Mutations in a minibinder against a plastocyanin-like domain

The target was a plastocyanin-like domain-containing protein from Betaproteobacteria.

Target sequence: MGQMRFLINGRTFRMDEIAFDVKRGAVEIWSISNPTLGMPHPMHIHGFSFQVLERIGSPPQVAATARFGQGRTVSDLGWKDTVLVWPGETVRVAIDFAHDYPGDQTYVFHCHNLEHEDGGMMINFRVQT

Starting binder: QEYPFALAIIRLYKKDGKYYKQRILSYDSKGAPIEYGPPIELTKEQAEKVKKYFEPYNIFNIN

Co-folded model of the target and the binder:
Amino acid sequence: MGQMRFLINGRTFRMDEIAFDVKRGAVEIWSISNPTLGMPHPMHIHGFSFQVLERIGSPPQVAATARFGQGRTVSDLGWKDTVLVWPGETVRVAIDFAHDYPGDQTYVFHCHNLEHEDGGMMINFRVQT
Amino acid sequence: QEYPFALAIIRLYKKDGKYYKQRILSYDSKGAPIEYGPPIELTKEQAEKVKKYFEPYNIFNIN
């Protein structure tokens, strides 16, 4: 009850919940925010890749290295499946849900820190045909 | 003391030539979304700020 909580959109992971549906082949922009003062979270998406579009509210150490426009660092360039989101930071990513496999498929998005993943910092999403 | 580690995801997407975002109905004391409603269509001004990120060329050739 008073245990540490790891939340995405106010919920801890449940295997039987689909957080949202995405249309296969669509591009979506996700604004991923870490509004706490805790620790950075390396957020990982299964099945797809994204490009980092923007970082907002980065801590000074990160902002000082942001040389690539829109608050981006060199590690943000290219196609990624993982992005570190710092306390107070919002990271915007463009995700290409391109997939030739027919039928609905369920994927996960989670903090790649093992303890946080085990603690439920993870969601299911479904890619629909 | 235990404190919440909370991330918020707000999805923006294009459907039938229009742009939508998730509607957030409530936030916790740390500013993380906790309740979602039906998506809402972006205003024309809001859509103009984001439409470039939905062009296939820009997405695949961003660097």

Every structure and binding outcome described here was computed, and none was measured.

Round 1. The starting design received E2S, Q22F, I34Y and I59F. Binder Glu2, in a loop, had rested against target Gly2 and Met4. Strand residues Gln22 and Ile34 had only grazed the target, and helical Ile59 had no steady partner. Bearing these mutations, the binder was predicted to bind less strongly. It could not be placed reliably, leaving the cause unresolved, and the start remained the current lead.

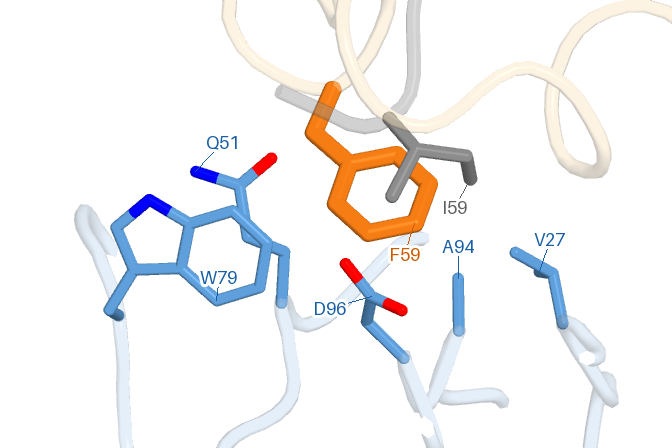
I59F, with the old side chain gray, the new one orange, and target residues including Val27, Trp79 and Ala94 blue. Throughout, dashed lines are the polar contacts of just the one model drawn; only those that persist from model to model count as bonds in the text.

Round 2. R11E reversed a charge in the first strand. Binder Arg11 had lain against target Phe20 and Trp30, hydrogen-bonded to the Asp21 backbone and formed a salt bridge with Glu28. The variant was predicted to be a far poorer binder than the current lead. No dependable pose emerged, probably because glutamate could not donate that hydrogen bond and would repel target Glu28.

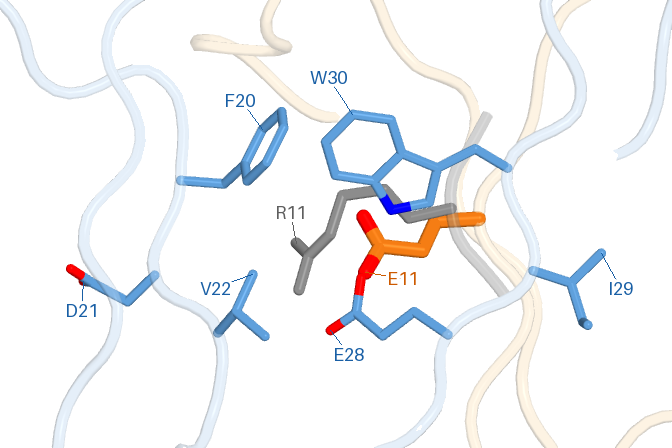
R11E overlaid on the earlier pose, beside target Phe20, Asp21, Glu28 and Trp30.

Round 3. I9F enlarged a first-strand residue that had nestled against target Ile8, Trp30 and Phe109. Predicted binding worsened sharply, and the binder's position became uncertain. Although this patch was hydrophobic, a rigid ring may not have fitted the space that isoleucine occupied.

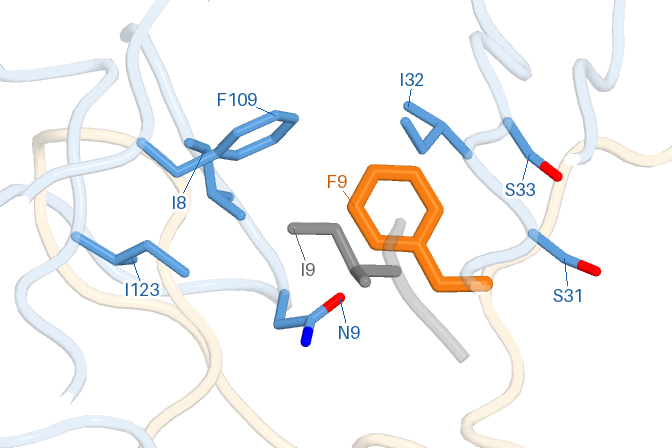
I9F overlaid on the earlier pose, near target Ile8, Ile32 and Phe109.

Round 4. F5V shortened a loop residue that had touched target Met4, Phe6, Met39 and His41. In the prediction, it was a neutral change, and it was not retained. Valine lost the His41 contact but kept the others, along with backbone hydrogen bonds to target Arg5 and Leu7, while binder Glu2 gained a salt bridge to that arginine. The ring therefore seemed dispensable.

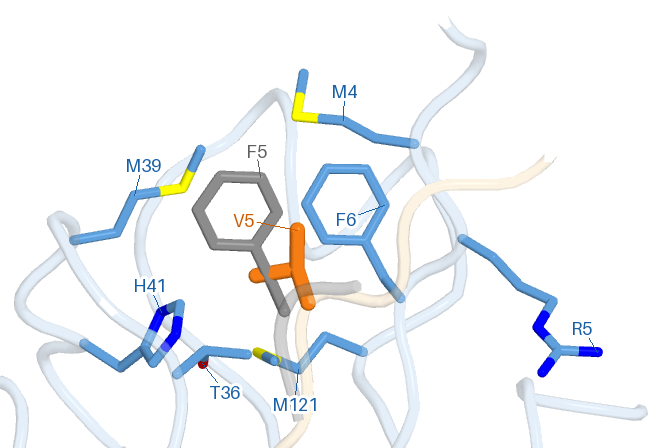
F5V beside target Met4, Phe6, Met39 and His41.

Round 5. D28K reversed the charge of a loop residue with no steady target partner. With this mutation, the binder was predicted to bind much more strongly, and it became the current lead. Lys28 had no steady partner either, but the pose shifted: binder Phe5 moved from target Met4 and Phe6 to Pro35, Ile9 reached target Ile32, and Ile24 met target Phe20. Removing the negative charge may have helped, though contacts at position 28 did not explain the gain.

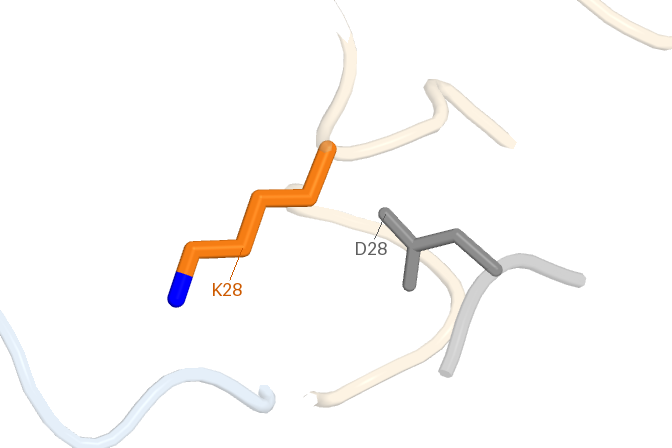
D28K with the old binder overlaid on the new pose and no target residue close enough to draw.

Round 6. A8N, R11M and L12K altered the first strand, and F60L the second helix. Binder Ala8 and Leu12 had paired with the backbones of target Ser33 and Ile29, Arg11 had bridged to target Glu28, and Phe60 had touched target Trp79 and Asp96. The model indicated a far poorer binder than the current lead, with no trustworthy placement. Losing arginine's polar bonds was one plausible cause among four simultaneous changes.

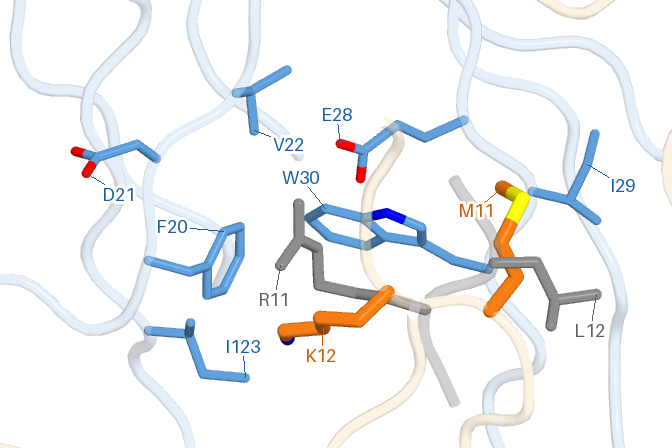
R11M and L12K overlaid on the earlier pose, near target Glu28, Ile29 and Trp30.

Round 7. A8L, I9K, R11W and F54Y came together. In the first strand, Ala8 had paired with target Ser33, Ile9 had occupied the patch around target Trp30, and Arg11 had engaged target Glu28. Helical Phe54 had covered target Val27 and Ile29. Computed binding worsened greatly. In a different pose, Lys9 took over the former partners of Arg11, Leu8 paired with target Ser31, and Trp11 lacked steady contact. The strand had apparently slipped by two residues, perhaps following the relocated positive charge.

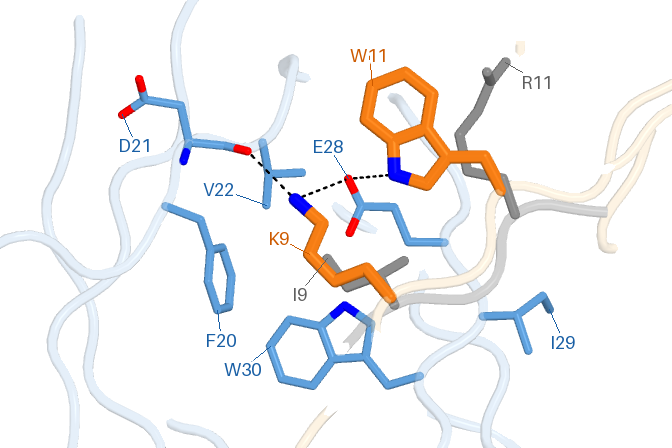
I9K and R11W near target Phe20, Glu28 and Trp30, with the old binder overlaid on the new pose.

Round 8. F5Y, A6P, Y13F and S26I were combined. Binder Phe5 had touched target Pro35, Ala6 had skimmed the same area, Tyr13 had leaned on target Glu28, and second-strand Ser26 had hydrogen-bonded to the target Gly120 backbone. The set was neutral for predicted binding and was not kept. Ile26 traded the hydrogen bond for packing against target Met121 and Ile123, and Tyr5 added target Leu37, while Ile59 left target Ala94. Gains and losses may have cancelled.

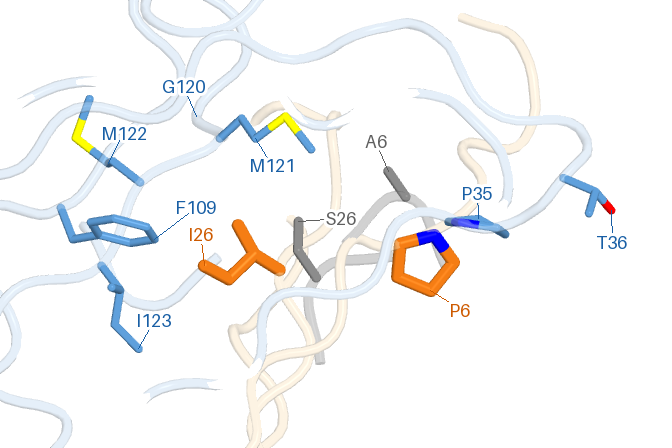
S26I and A6P with target Pro35, Gly120, Met121 and Ile123.

Round 9. Y36W enlarged a third-strand residue that had rested on target Ala19. Bearing tryptophan, the binder was expected to bind far less strongly. No reliable complex was obtained, so crowding by the larger ring remained only a possible explanation.

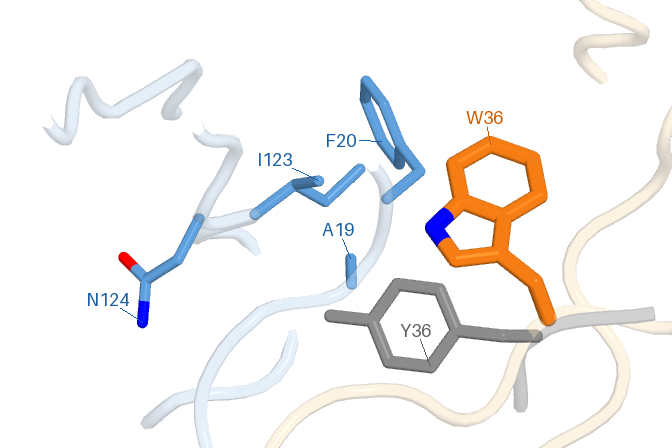
Y36W overlaid on the earlier pose, near target Ala19, Phe20 and Ile123.

Round 10. The mutations were I10K, L12P, I24V and F54L. Binder Ile10 and Leu12 had formed backbone hydrogen bonds with target Ser31 and Ile29, Ile24 had contacted target Phe20 and Ile123, and Phe54 had covered target Val27 and Ile29. The prediction was for a much poorer binder than the current lead, without a settled pose. Proline was a natural suspect, since it lacks an amide hydrogen and disrupts strand pairing, but its effect was not isolated.

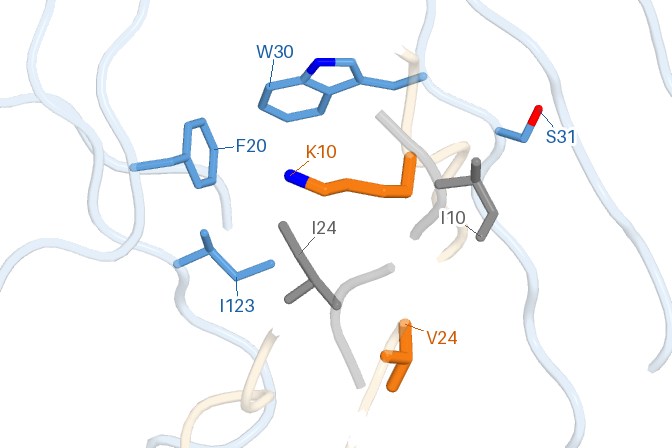
I10K and I24V overlaid on the earlier pose, with target Phe20, Trp30, Ser31 and Ile123.

Round 11. A6L, A8S and R11V in the first strand accompanied F60L. Binder Ala6 had brushed the surface around target Pro35, while Ala8, Arg11 and Phe60 had met target Ser33, Glu28 and Trp79, respectively. Modelled binding worsened markedly, and the arrangement of the complex was uncertain. Valine could supply neither arginine's reach nor its charge, which may have contributed.

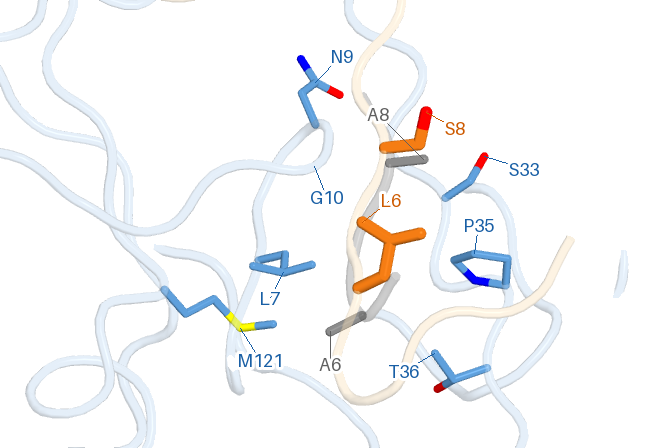
A6L and A8S near target Asn9, Ser33, Pro35 and Met121.

Round 12. L12G removed the side chain of a first-strand residue that had held target Ile29 through both packing and backbone pairing. It was a large setback for predicted binding. The backbone bond survived, but the packing vanished, and in the shifted pose binder Leu7 and Ile9 left target Ile32. Leucine probably supplied both hydrophobic cover and a firmer strand than flexible glycine could.

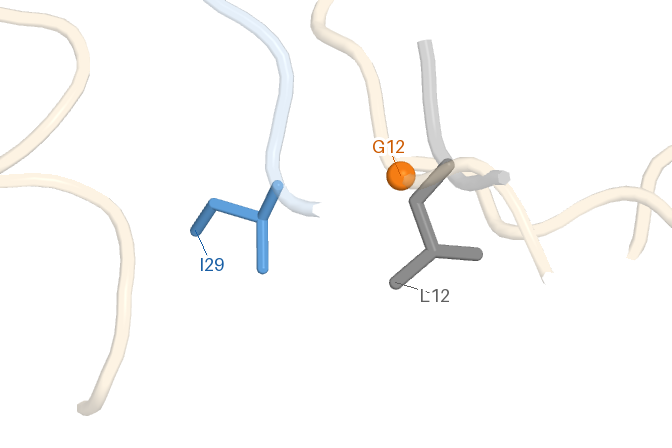
L12G beside target Ile29.

Round 13. A6E, I9T, R11M and L12M all fell in the first strand. Binder Ala6 had made only glancing contacts, whereas Ile9 and Arg11 had shared target Trp30 and Leu12 had held target Ile29. So mutated, the binder was predicted to bind far less strongly. It adopted another pose, with Thr9, Met11 and Met12 along the target's N-terminal stretch, from Gly2 to Phe6. Replacing several anchors at once had likely removed the preference for the original site.

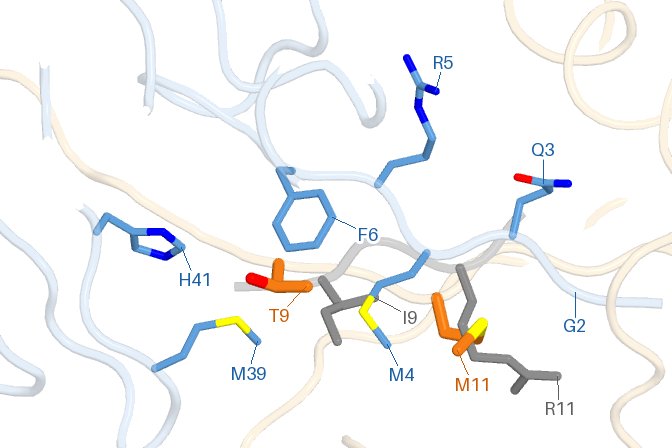
R11M and I9T near target Gln3, Met4 and Phe6, with the old binder overlaid on the new pose.

Round 14. L12F, Y13R, I24M and Y36W spanned all three strands. In order, the old residues had touched target Ile29, Glu28, Phe20 with Ile123, and Ala19. The variant was modelled as a poorer binder than the current lead. In its different pose, Phe12 only grazed target Ile29, Arg13 brushed target Lys23, Met24 kept target Phe20 alone, and Trp36 had no steady partner. Tryptophan may have contributed, having been unfavorable by itself in round 9.

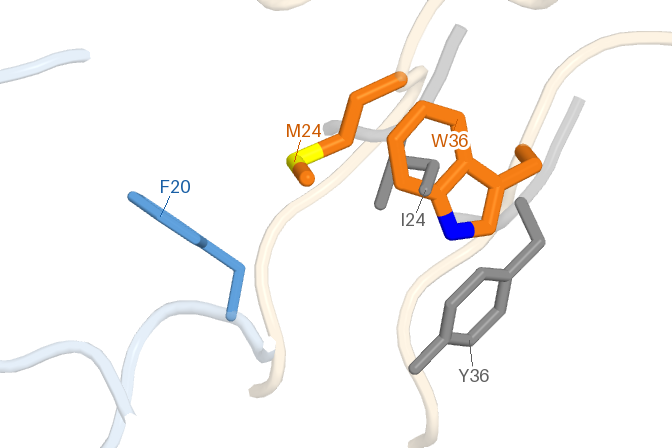
Y36W and I24M with target Phe20, the old binder overlaid on the new pose.

Round 15. I9V trimmed one carbon from the first-strand residue seated against target Trp30, Ile32, Phe109 and Ile123. Predicted binding worsened greatly. Of those partners, valine kept only Trp30, and the pose shifted. Since phenylalanine had also fared badly, the site appeared to select for isoleucine's size and shape as well as its hydrophobicity.

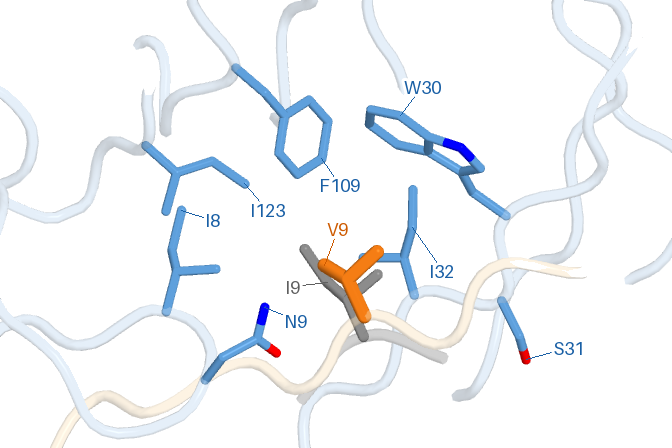
I9V among target Trp30, Ile32, Phe109 and Ile123.

Round 16. A8E, S26L, I34M and Y36K were introduced across the strands. Binder Ala8 and Ser26 had bonded to the backbones of target Ser33 and Gly120, while Ile34 and Tyr36 had touched target Ile123 and Ala19. The set was an improvement for computed binding and joined D28K in the current lead. In a shifted pose, Glu8 kept its backbone pairing and Leu26 met target Ile123. Met34 paired with the target Phe13 backbone, Lys36 bonded to the target Ala19 backbone, and both lay against Phe13 and Ala19. Flexible side chains may have let the third strand settle closer, though no mutation could be credited alone.

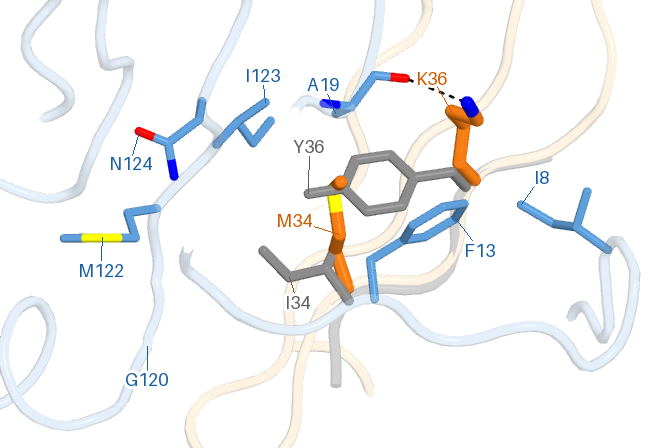
Y36K and I34M beside target Phe13, Ala19 and Ile123.

Round 17. I62D placed a charge in the C-terminal loop, where binder Ile62 had touched target Leu53. Bearing aspartate, the binder was predicted to bind less strongly. That contact disappeared and the pose changed, plausibly because a short carboxylate made a poor neighbor for leucine.

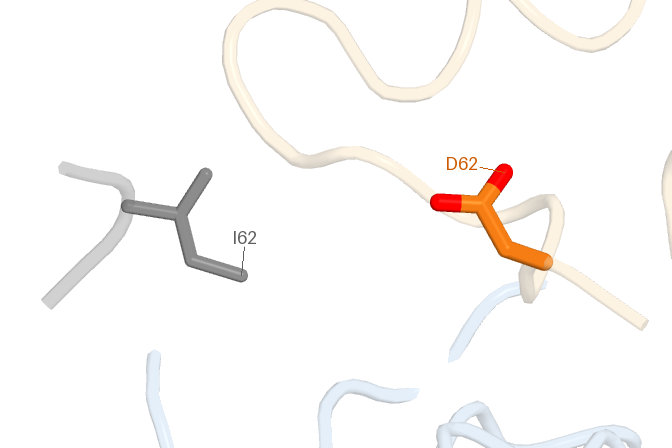
I62D with the old binder overlaid on the new pose and no target residue near enough to draw.

Round 18. Y3F and K28I changed loops, while L26M and K36R changed strands. Binder Tyr3 had contacted target Leu7, Lys28 had by now reached target His116, Leu26 had touched target Ile123, and Lys36 had engaged target Phe13 and Ala19. The variant was predicted to be a better binder than the current lead and replaced it. Met26 spread across target Met43, Phe109, Met121, Met122 and Ile123, and Ile28 lay against target His116, Gly119 and Met121. Arg36 added backbone pairing with target Arg11, and binder Glu35 bonded to the backbones of target Ile8 and Gly10, while Phe3 made only light contact. Fuller hydrophobic packing and extended hydrogen bonding probably shared in the gain.

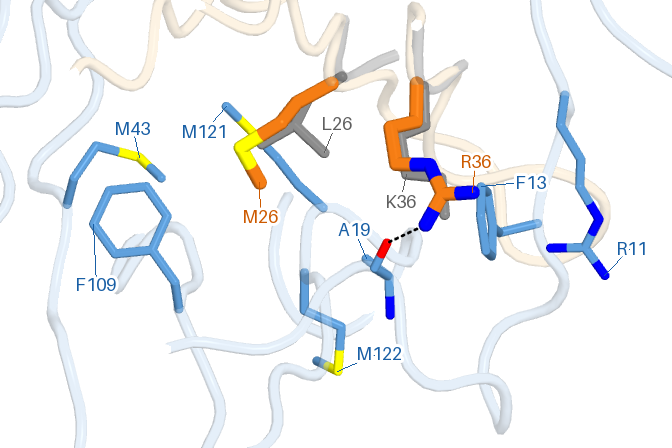
K36R and L26M with target Arg11, Phe13, Met43, Phe109 and Met121.

Round 19. F3W, P4V, A6Q and F54E were combined. Binder loop residues Phe3 and Pro4 had skimmed target Met4, Ala6 had touched target Met121, and Phe54 had covered target Val27 and Ile29. Together they were a large setback for predicted binding. The pose shifted, Gln6 met target Pro35, and neither Trp3 nor Glu54 held a steady contact. Exchanging an aromatic ring for a charge beside two aliphatic residues was a likely, though unproven, cause.

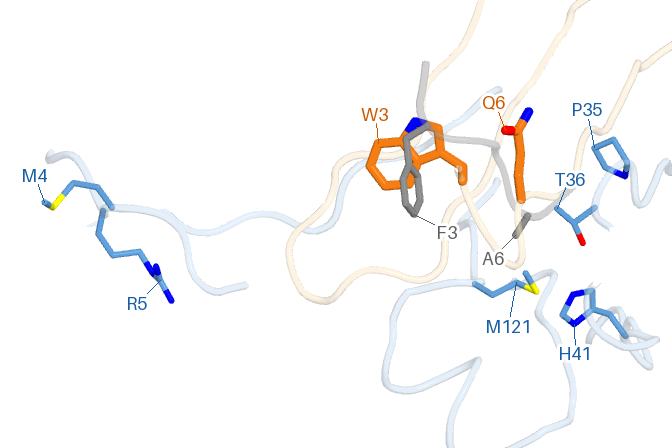
A6Q and F3W near target Met4, Pro35 and Met121.

The best design overall came from round 18 and was predicted to bind far better than the start, with a confidently modelled interface. It carried Y3F, A8E, S26M, D28I, I34M and Y36R.

Final binder: QEFPFALEIIRLYKKDGKYYKQRILMYISKGAPMERGPPIELTKEQAEKVKKYFEPYNIFNIN

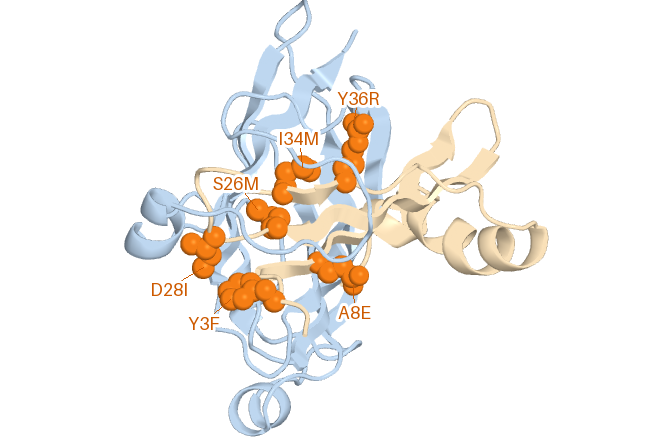
The final complex, with the target pale blue, the binder pale orange and side chains differing from the start as orange spheres.

The predictions favored a binder whose first strand paired with the backbone of target Ile29, Ser31 and Ser33. Single mutations pointed to three anchors there: Ile9, sized for target Trp30 and Phe109; Arg11, long and cationic for target Glu28 and the Asp21 backbone; and Leu12, covering target Ile29. Nonpolar Ile62 was preferred to aspartate, and combined mutations suggested keeping aromatic Phe54 and Phe60.

The favored designs also lacked an acid at binder position 28. As parts of larger sets, the predictions supported methionines at 26 and 34 for the hydrophobic surface around target Ile123, isoleucine at 28, and lysine or arginine at 36 to reach the target Ala19 backbone. Position 5 was tolerant. The changes to avoid were resizing Ile9, removing the positive charge at 11, placing glycine or probably proline at 12, and introducing tryptophan at 36.